# Substitutions in a nanobody against a DUF1684 domain-containing protein

The target was a bacterial DUF1684 domain-containing protein: MNSKMKQNLVLVADNDKLIKFRKEKDKHWKEDEQSPLTEEQKKTFKRLNYFLPNPDLRFELPLLTDIPDLGKQVVIKTTGGDEQVYKRAGKIRFKVDGKEIETIVFEDPEVEQFQYYLLFKDKTTGKETYENGRMLQIEKKGDKLVVDFNYCYNPYSSYNDNWDCPITPKENTLNVEINAGEKKFI

The starting nanobody, numbered sequentially along its chain, was: ELQLVESGGGLVQAGGSLTVSCAASGFAVSDYGMGWSRQAPGKERELVAAIYKGGDTYFADTVKGRFTISRDNAKNTLYLQMNSLKPEDTAMYYCAKIVVRLNVPVLNWGQGTQVTVSG

Here is the predicted structure of the unmutated complex.
Amino acid sequence: MNSKMKQNLVLVADNDKLIKFRKEKDKHWKEDEQSPLTEEQKKTFKRLNYFLPNPDLRFELPLLTDIPDLGKQVVIKTTGGDEQVYKRAGKIRFKVDGKEIETIVFEDPEVEQFQYYLLFKDKTTGKETYENGRMLQIEKKGDKLVVDFNYCYNPYSSYNDNWDCPITPKENTLNVEINAGEKKFI
Amino acid sequence: ELQLVESGGGLVQAGGSLTVSCAASGFAVSDYGMGWSRQAPGKERELVAAIYKGGDTYFADTVKGRFTISRDNAKNTLYLQMNSLKPEDTAMYYCAKIVVRLNVPVLNWGQGTQVTVSG
């Protein structure tokens, strides 16, 4: 099997995994008592709205730690007018449509399971996607971070008024379209 | 300074009723989801009831139909009315402010009030 055929097989398997994940999430949103949807929303809920899978928006990147405010606390405002404290873990650098993008990666000191997070706005924000930005849980693979925007998701505040969620800071606005992951909830 | 002070716990006979209260200061209870958790000796803390900012409620299966949750915005106080109490309801009851961090609900707790159901 040549390298192009192996790469195509990997891309097909990744799409299948993504579609399975999306179907399982739809089931949990409709059926789980801990779902962020209201009981009224569950009655009519069918599926979340997504961009088509976009393999060009998956990256394996080093976490860059040469930032002036590494490890410092950042205060992020919430939709309900409160504030939450996160930490700057570093930055990531990647290209989208020929443009170099650099943005801050956060960690949440209050969640026991360690995770890196991206909070971002982009050129789809307030159009095809939620006005207060989207989130992405970043996984570590050896010395690199897996940044796969196909798994980016809406905060719970995008679904209804029951939730008070962080609003993406202006400094985390990407000057490109991220045409992957969750779209506006209808 | 944010504070949650539970009160109203005590000893009650099985089949009886009890209301526990949570006085909040430093924030308005109407602006957040609020909830009640309980922890029996040797068990993990479990969320038993919640009232969300939009007014929707949640109840654990073990208390559905027996417990009700309410708030009095003028008194900045959350209530849990517990009816048809069972010995299994014996626990320390904690008031909680519900905060969502990156789609992980996090509960800020008070000190708790003991409810003991005998018989």

Every structure and every effect on binding described here was predicted by computation, and none was measured.

Round 1. The substitution N103M changed a residue in the binder's CDR3 that lay against target Y153, P155 and Y156 and hydrogen-bonded to the backbone of N154 and Y156. In this variant, predicted recognition of the target was poorer than in the starting design, which remained the incumbent. No reliable bound arrangement emerged. Methionine lacks asparagine's amide, so the loss of those hydrogen bonds was a likely cause.

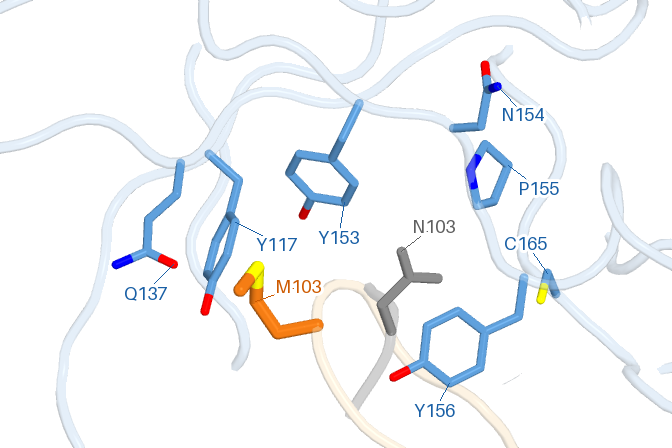
Binder N103M near target Y153, N154, P155 and Y156, with the old side chain gray, the new one orange and target residues blue. Here and below, any dashes link polar atoms that lie close in one sampled model; a bond that most other predictions lack is treated as absent in the text.

Round 2. K53R in CDR2 came with R101S, L102F and V106E in CDR3. Binder K53 had touched target N162, R101 had formed salt bridges with target D108 and E110, L102 had sat among target Y86, Y117, L119 and M135, and V106 had grazed target E110. Introducing all four gave looser predicted binding. The variant could not be placed with confidence, and although losing the salt bridges plausibly hurt, no single substitution could be blamed.

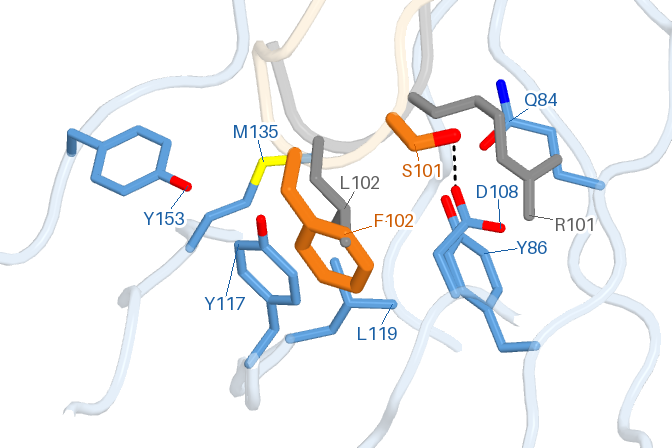
Binder L102F and R101S with target Y86, D108, Y117, L119 and M135.

Round 3. D56S shortened a binder CDR2 residue that rested against target T38 and hydrogen-bonded to target N162. Of the incumbent and the variant, neither was predicted to be the better binder, so aspartate stayed. Serine only brushed T38 and N162, which suggested that the aspartate's charge and hydrogen bond brought little net benefit.

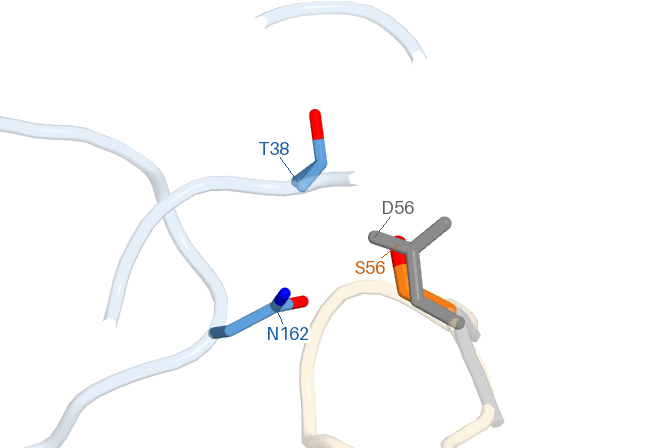
Binder D56S beside target T38 and N162.

Round 4. Y32L replaced the binder's CDR1 tyrosine, which leaned on target D82. Against the incumbent, it likely tied on predicted binding and was not kept. Leucine met target D164 instead, while binder D56 lost touch with target T38. The exchanged contacts may have been minor or similar in value.

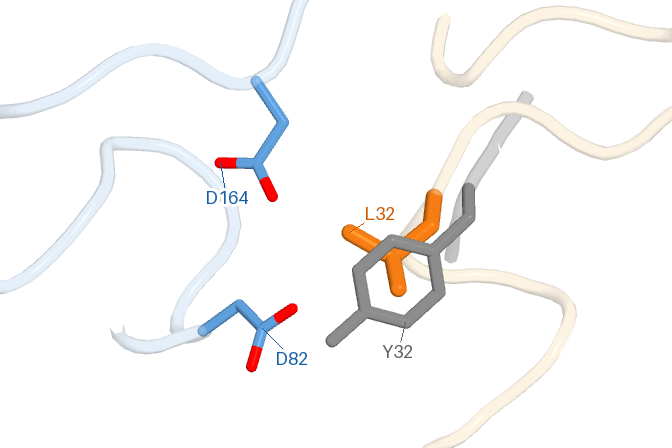
Binder Y32L with target D82 and D164.

Round 5. R101Y changed the binder's CDR3 arginine, which lay along target Q84 and Y86, hydrogen-bonded to the backbone of V85 and paired with the charges of D108 and E110. The substitution was predicted to weaken the interaction, and arginine stayed. The modelled complex was too uncertain to interpret, but a neutral tyrosine presumably could not replace a positive charge beside these acidic residues.

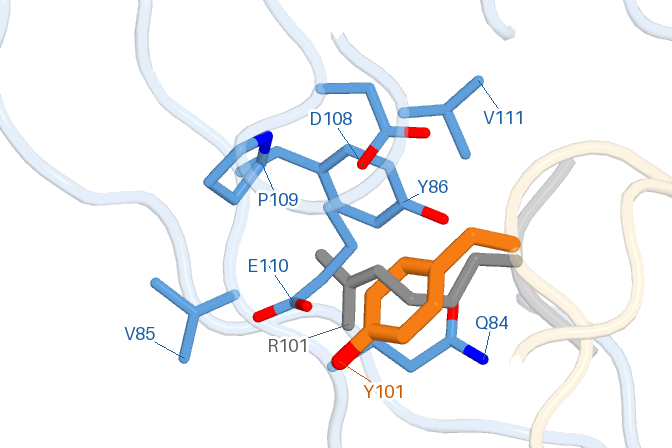
Binder R101Y with target Q84, V85, Y86, D108 and E110.

Round 6. L102M altered the binder's CDR3 residue that nestled among target Y86, Y117, L119 and M135, with its backbone hydrogen-bonded to target Y153. For this variant, modelled binding probably improved, and it became the incumbent. Methionine kept the same neighbours and hydrogen bond, while the salt bridge from binder K97 to target D82 disappeared. The contacts did not explain the gain, though a longer, unbranched side chain may have fitted this hydrophobic pocket more comfortably.

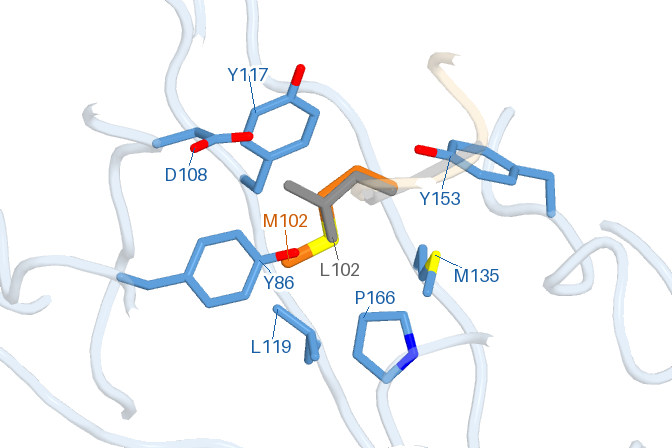
Binder L102M among target Y86, Y117, L119, M135 and Y153.

Round 7. V99I enlarged a binder CDR3 residue that only skimmed target Q84. In the variant, predicted recognition was about equal to that of the incumbent, and valine was retained. Isoleucine made the same glancing contact, so its extra carbon apparently found nothing useful to fill.

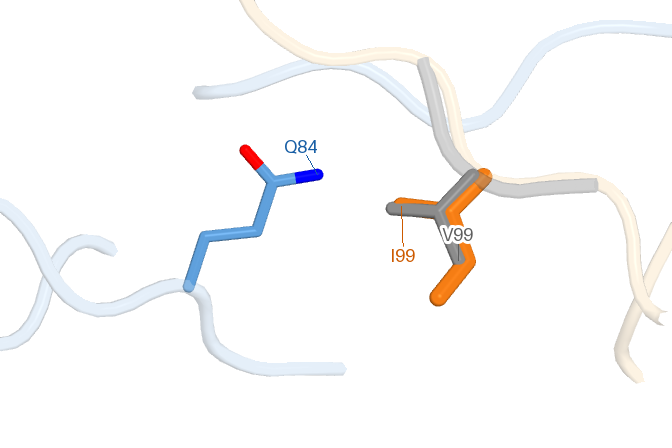
Binder V99I beside target Q84.

Round 8. N103E put an acid in place of the binder's CDR3 asparagine, which hydrogen-bonded to the target backbone at N154 and Y156. With glutamate introduced, the expected result was looser binding, and the incumbent stood. No dependable complex was obtained. Glutamate, like methionine, has no side-chain hydrogen-bond donor at neutral pH, so both results pointed to a need for asparagine's short amide.

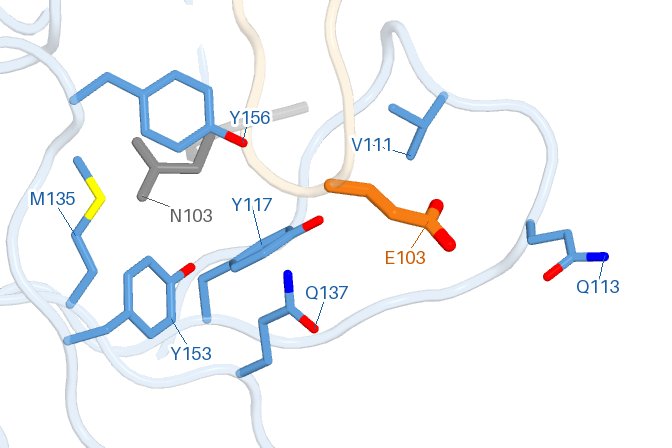
Binder N103E laid onto the earlier design's pose, with target Y117, Q137, Y153 and Y156.

Round 9. D56R reversed the charge of the binder's CDR2 residue next to target T38 and N162. Of the two designs, the better predicted binder was the incumbent. The variant's position on the target was left unresolved. Since serine had been tolerated, arginine's bulk or positive charge was a likelier problem than the missing aspartate.

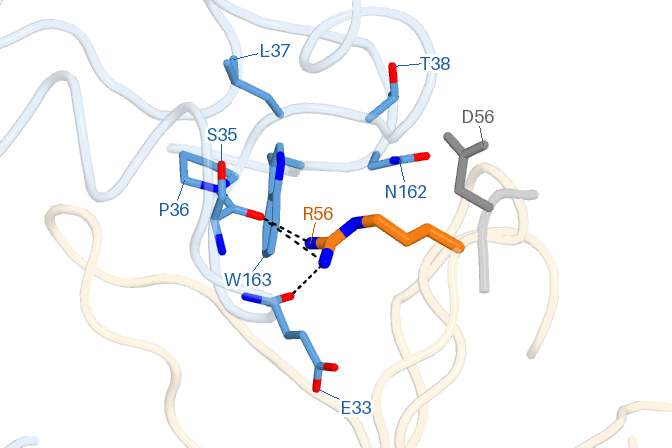
Binder D56R with target L37, T38, N162 and W163.

Round 10. Y52Q removed a binder CDR2 ring that pressed against target N162 and W163. Against the incumbent, it likely won on predicted binding, and it was carried forward alongside L102M. Glutamine stayed against W163 and added a hydrogen bond to N162, which may have accounted for the gain. Other contacts shifted too: binder D56 left target T38 and N162 for the backbone of target E39, and binder Y32 parted from target D82.

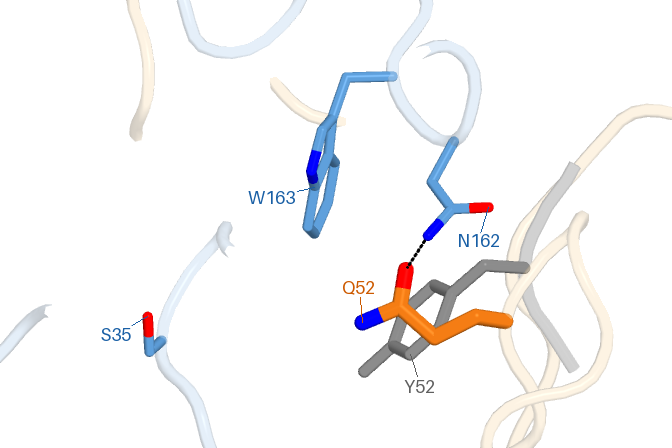
Binder Y52Q with target S35, N162 and W163.

Round 11. M102E changed the binder's CDR3 methionine in the pocket lined by target Y86, Y117, L119 and M135. It was predicted to weaken the interaction greatly, so methionine stayed. There was no trustworthy bound structure to inspect. The two side chains are similar in length, making the cost of burying a charge among hydrophobic groups the probable explanation.

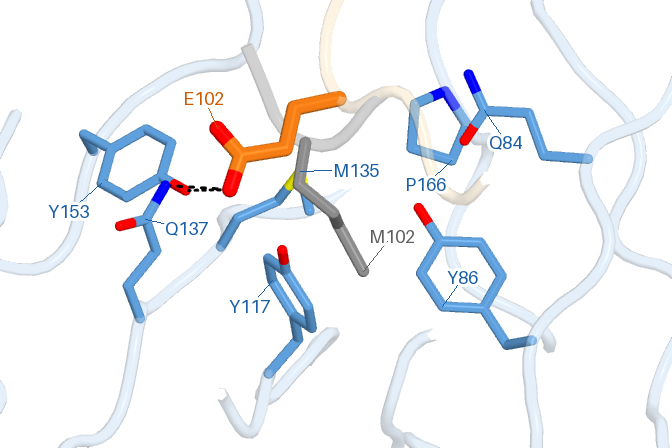
Binder M102E with target Y86, Y117, M135 and Y153.

Round 12. R101N shortened the binder's CDR3 arginine, which now touched target Q84, Y86, E110 and V111, bonded to the V85 backbone and formed a salt bridge with D108. For this variant, modelled binding probably deteriorated by a wide margin, and the incumbent held. No convincing placement was found. Asparagine is polar, but it presumably lacked both the reach and the charge that this site favored.

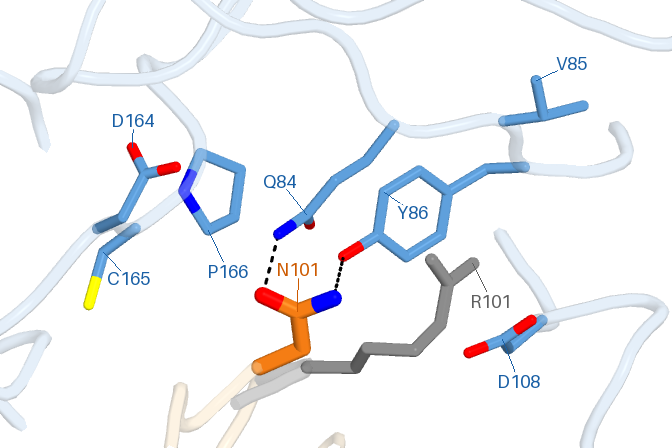
Binder R101N with target Q84, V85, Y86 and D108.

Round 13. M102L returned leucine to the binder's CDR3, where methionine sat among target Y86, Y117, L119 and M135. In this variant, predicted recognition was poorer than in the incumbent, so methionine was kept. Leucine touched the same residues and preserved the backbone hydrogen bond to target Y153. The contacts again offered no explanation, but the preference for methionine had now held with either tyrosine or glutamine at binder position 52.

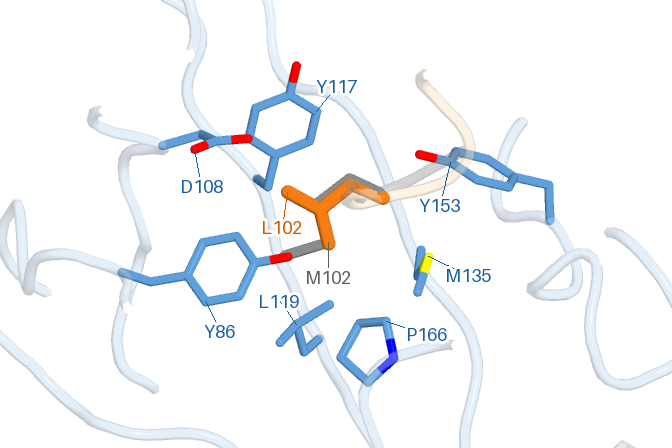
Binder M102L among target Y86, Y117, L119, M135 and Y153.

Round 14. D56Q and Y58N in CDR2 were combined with V100Y and R101Y in CDR3. Binder D56 had bonded to the target E39 backbone, Y58 had touched target E33, V100 had met target Q84 and W163, and R101 had paired with target D108. Introducing the set gave far looser predicted binding, and none of it was kept. Binder Q56 and N58 bonded to the target backbone at L37 and E33 respectively, and binder Y100 additionally reached target Y156. Binder Y101 lay against target Q84, Y86 and D108 without the salt bridge or the V85 hydrogen bond. R101Y had hurt on its own and probably contributed, while the effects of the other three could not be separated.

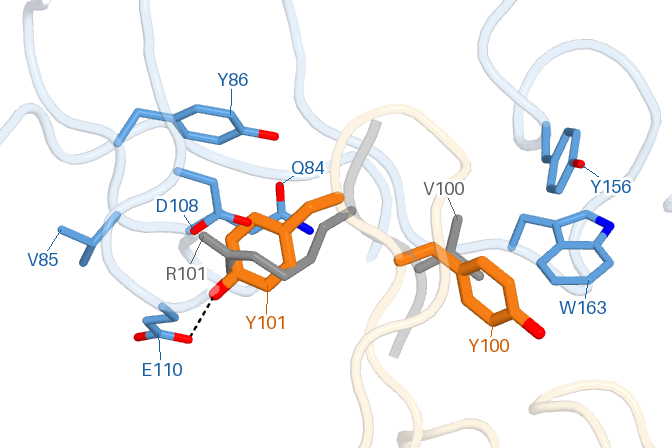
Binder R101Y and V100Y with target Q84, Y86, D108, Y156 and W163.

Round 15. K53R, G54A and D56L in CDR2 came with V104I in CDR3. Binder K53 had touched target N162, the G54 backbone had bonded to that same residue, D56 had engaged target E39, and V104 had rested on target V111. Of the two designs, the better predicted binder was the variant, by far, and it became the incumbent. Binder R53 added a salt bridge to target D164, A54 fitted against target D161 and N162, L56 lay on target N162 and W163, and I104 met target Y117. The backbones of binder G55 and L56 joined that of A54 in hydrogen-bonding to target N162, and binder Y32 regained target D82. A closer fit of CDR2 around this target loop was a plausible reason, but no substitution could be credited individually.

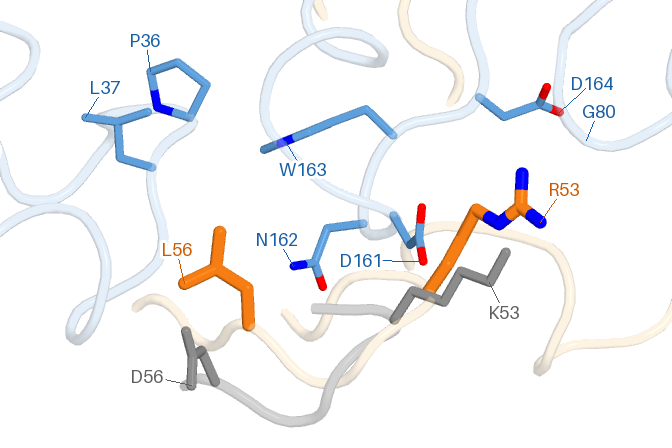
Binder D56L and K53R with target D161, N162, W163 and D164.

Round 16. Y32R in CDR1 accompanied V100L, M102L and N103F in CDR3. Binder Y32 had hydrogen-bonded to target D82, V100 had touched target W163, M102 had occupied the hydrophobic pocket, and N103 had bonded to the target backbone at N154 and Y156. Against the incumbent, the combination likely lost heavily on predicted binding and was dropped. Its contacts could not be assigned reliably. Earlier single substitutions cast suspicion on the changes at 102 and 103, without clearing the other two.

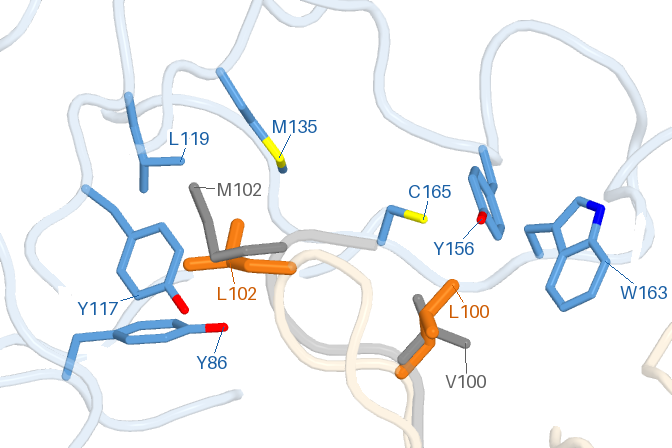
Binder M102L and V100L with target Y86, Y117, L119, M135 and W163.

Round 17. R101F replaced the binder's CDR3 arginine, still in contact with target Q84, Y86 and E110 and bonded to D108 and the V85 backbone. The substitution was computed to weaken the interaction, so arginine stayed. Phenylalanine lay against target Y86, D108 and Y117, while binder I104 lost its contact with Y117. The ring evidently found room, but seemed unable to make up for the missing salt bridge and hydrogen bond.

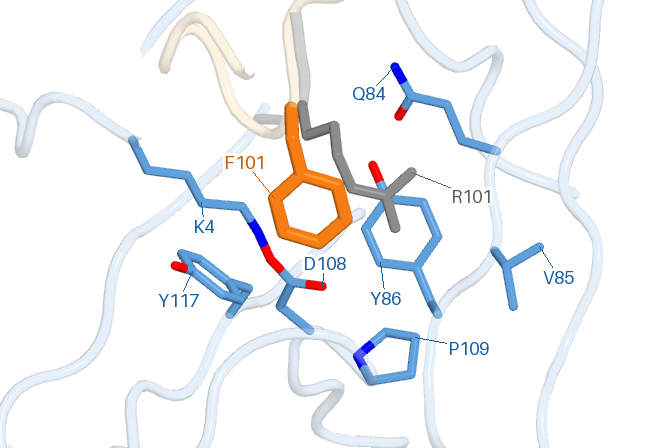
Binder R101F with target Q84, V85, Y86, D108 and Y117.

Round 18. R101Y was made in the current incumbent, again removing the CDR3 arginine that engaged target D108 and the V85 backbone. For this variant, modelled binding probably deteriorated sharply, and the incumbent remained. No credible bound arrangement emerged. Loss of the arginine's charge and hydrogen bonding was again the likely cause, though the contacts did not reveal why tyrosine fared worse than phenylalanine.

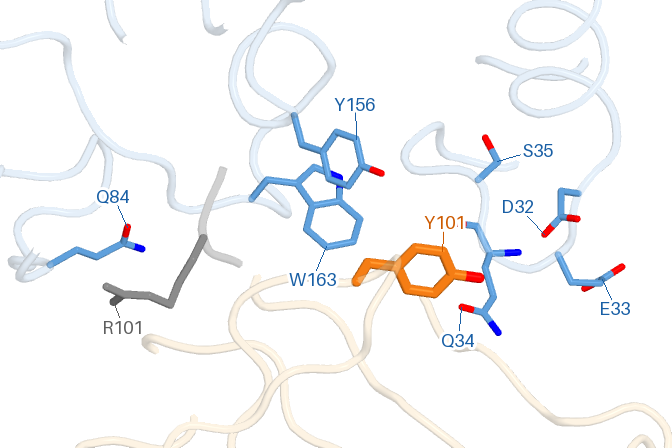
Binder R101Y laid onto the earlier design's pose, with target Q84, Y156 and W163.

The best design overall came from round 15 and was predicted to bind far better than the start. It carried Y52Q, K53R, G54A, D56L, L102M and V104I: ELQLVESGGGLVQAGGSLTVSCAASGFAVSDYGMGWSRQAPGKERELVAAIQRAGLTYFADTVKGRFTISRDNAKNTLYLQMNSLKPEDTAMYYCAKIVVRMNIPVLNWGQGTQVTVSG

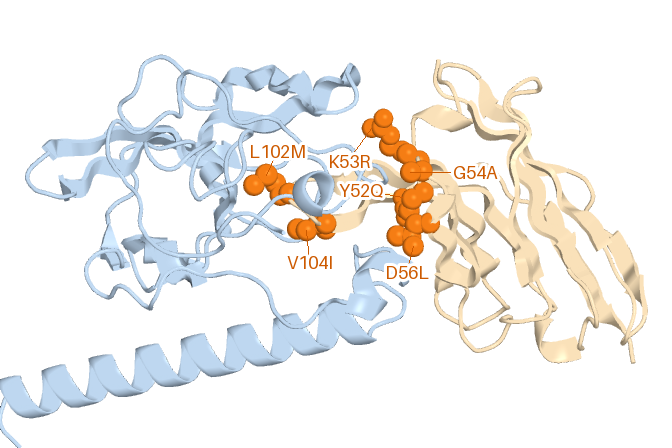
The final complex, with the target pale blue, the binder pale orange and the side chains that differ from the start as orange spheres.

Taken together, the predictions favored a binder anchored by CDR3 positions 101 to 103. At 101 they preferred arginine, long enough to lie along target Q84 and Y86 while engaging D108 and the V85 backbone. At 102 they preferred a flexible hydrophobic side chain, methionine over leucine, in the pocket of target Y86, Y117, L119 and M135. At 103 they preferred asparagine, whose short amide suited the target backbone at N154 and Y156. Binder V100 and I104 flanked this core with hydrophobic contacts, although neither position was varied alone.

The other favored region was CDR2, fitted around the target loop from D161 to D164. Glutamine at binder position 52 helped on its own. Binder R53, A54 and L56 were supported only as a group with I104, and offered a positive charge for target D164, backbone hydrogen bonds to N162 and a nonpolar surface for W163.

The predictions argued against aromatic or short neutral residues at binder position 101, an acid at 102, methionine or glutamate at 103, and arginine at 56. They were largely indifferent to Y32L, D56S and V99I. What they favored was keeping the polar anchors of CDR3, filling the pocket between them, and bringing CDR2 close around target N162.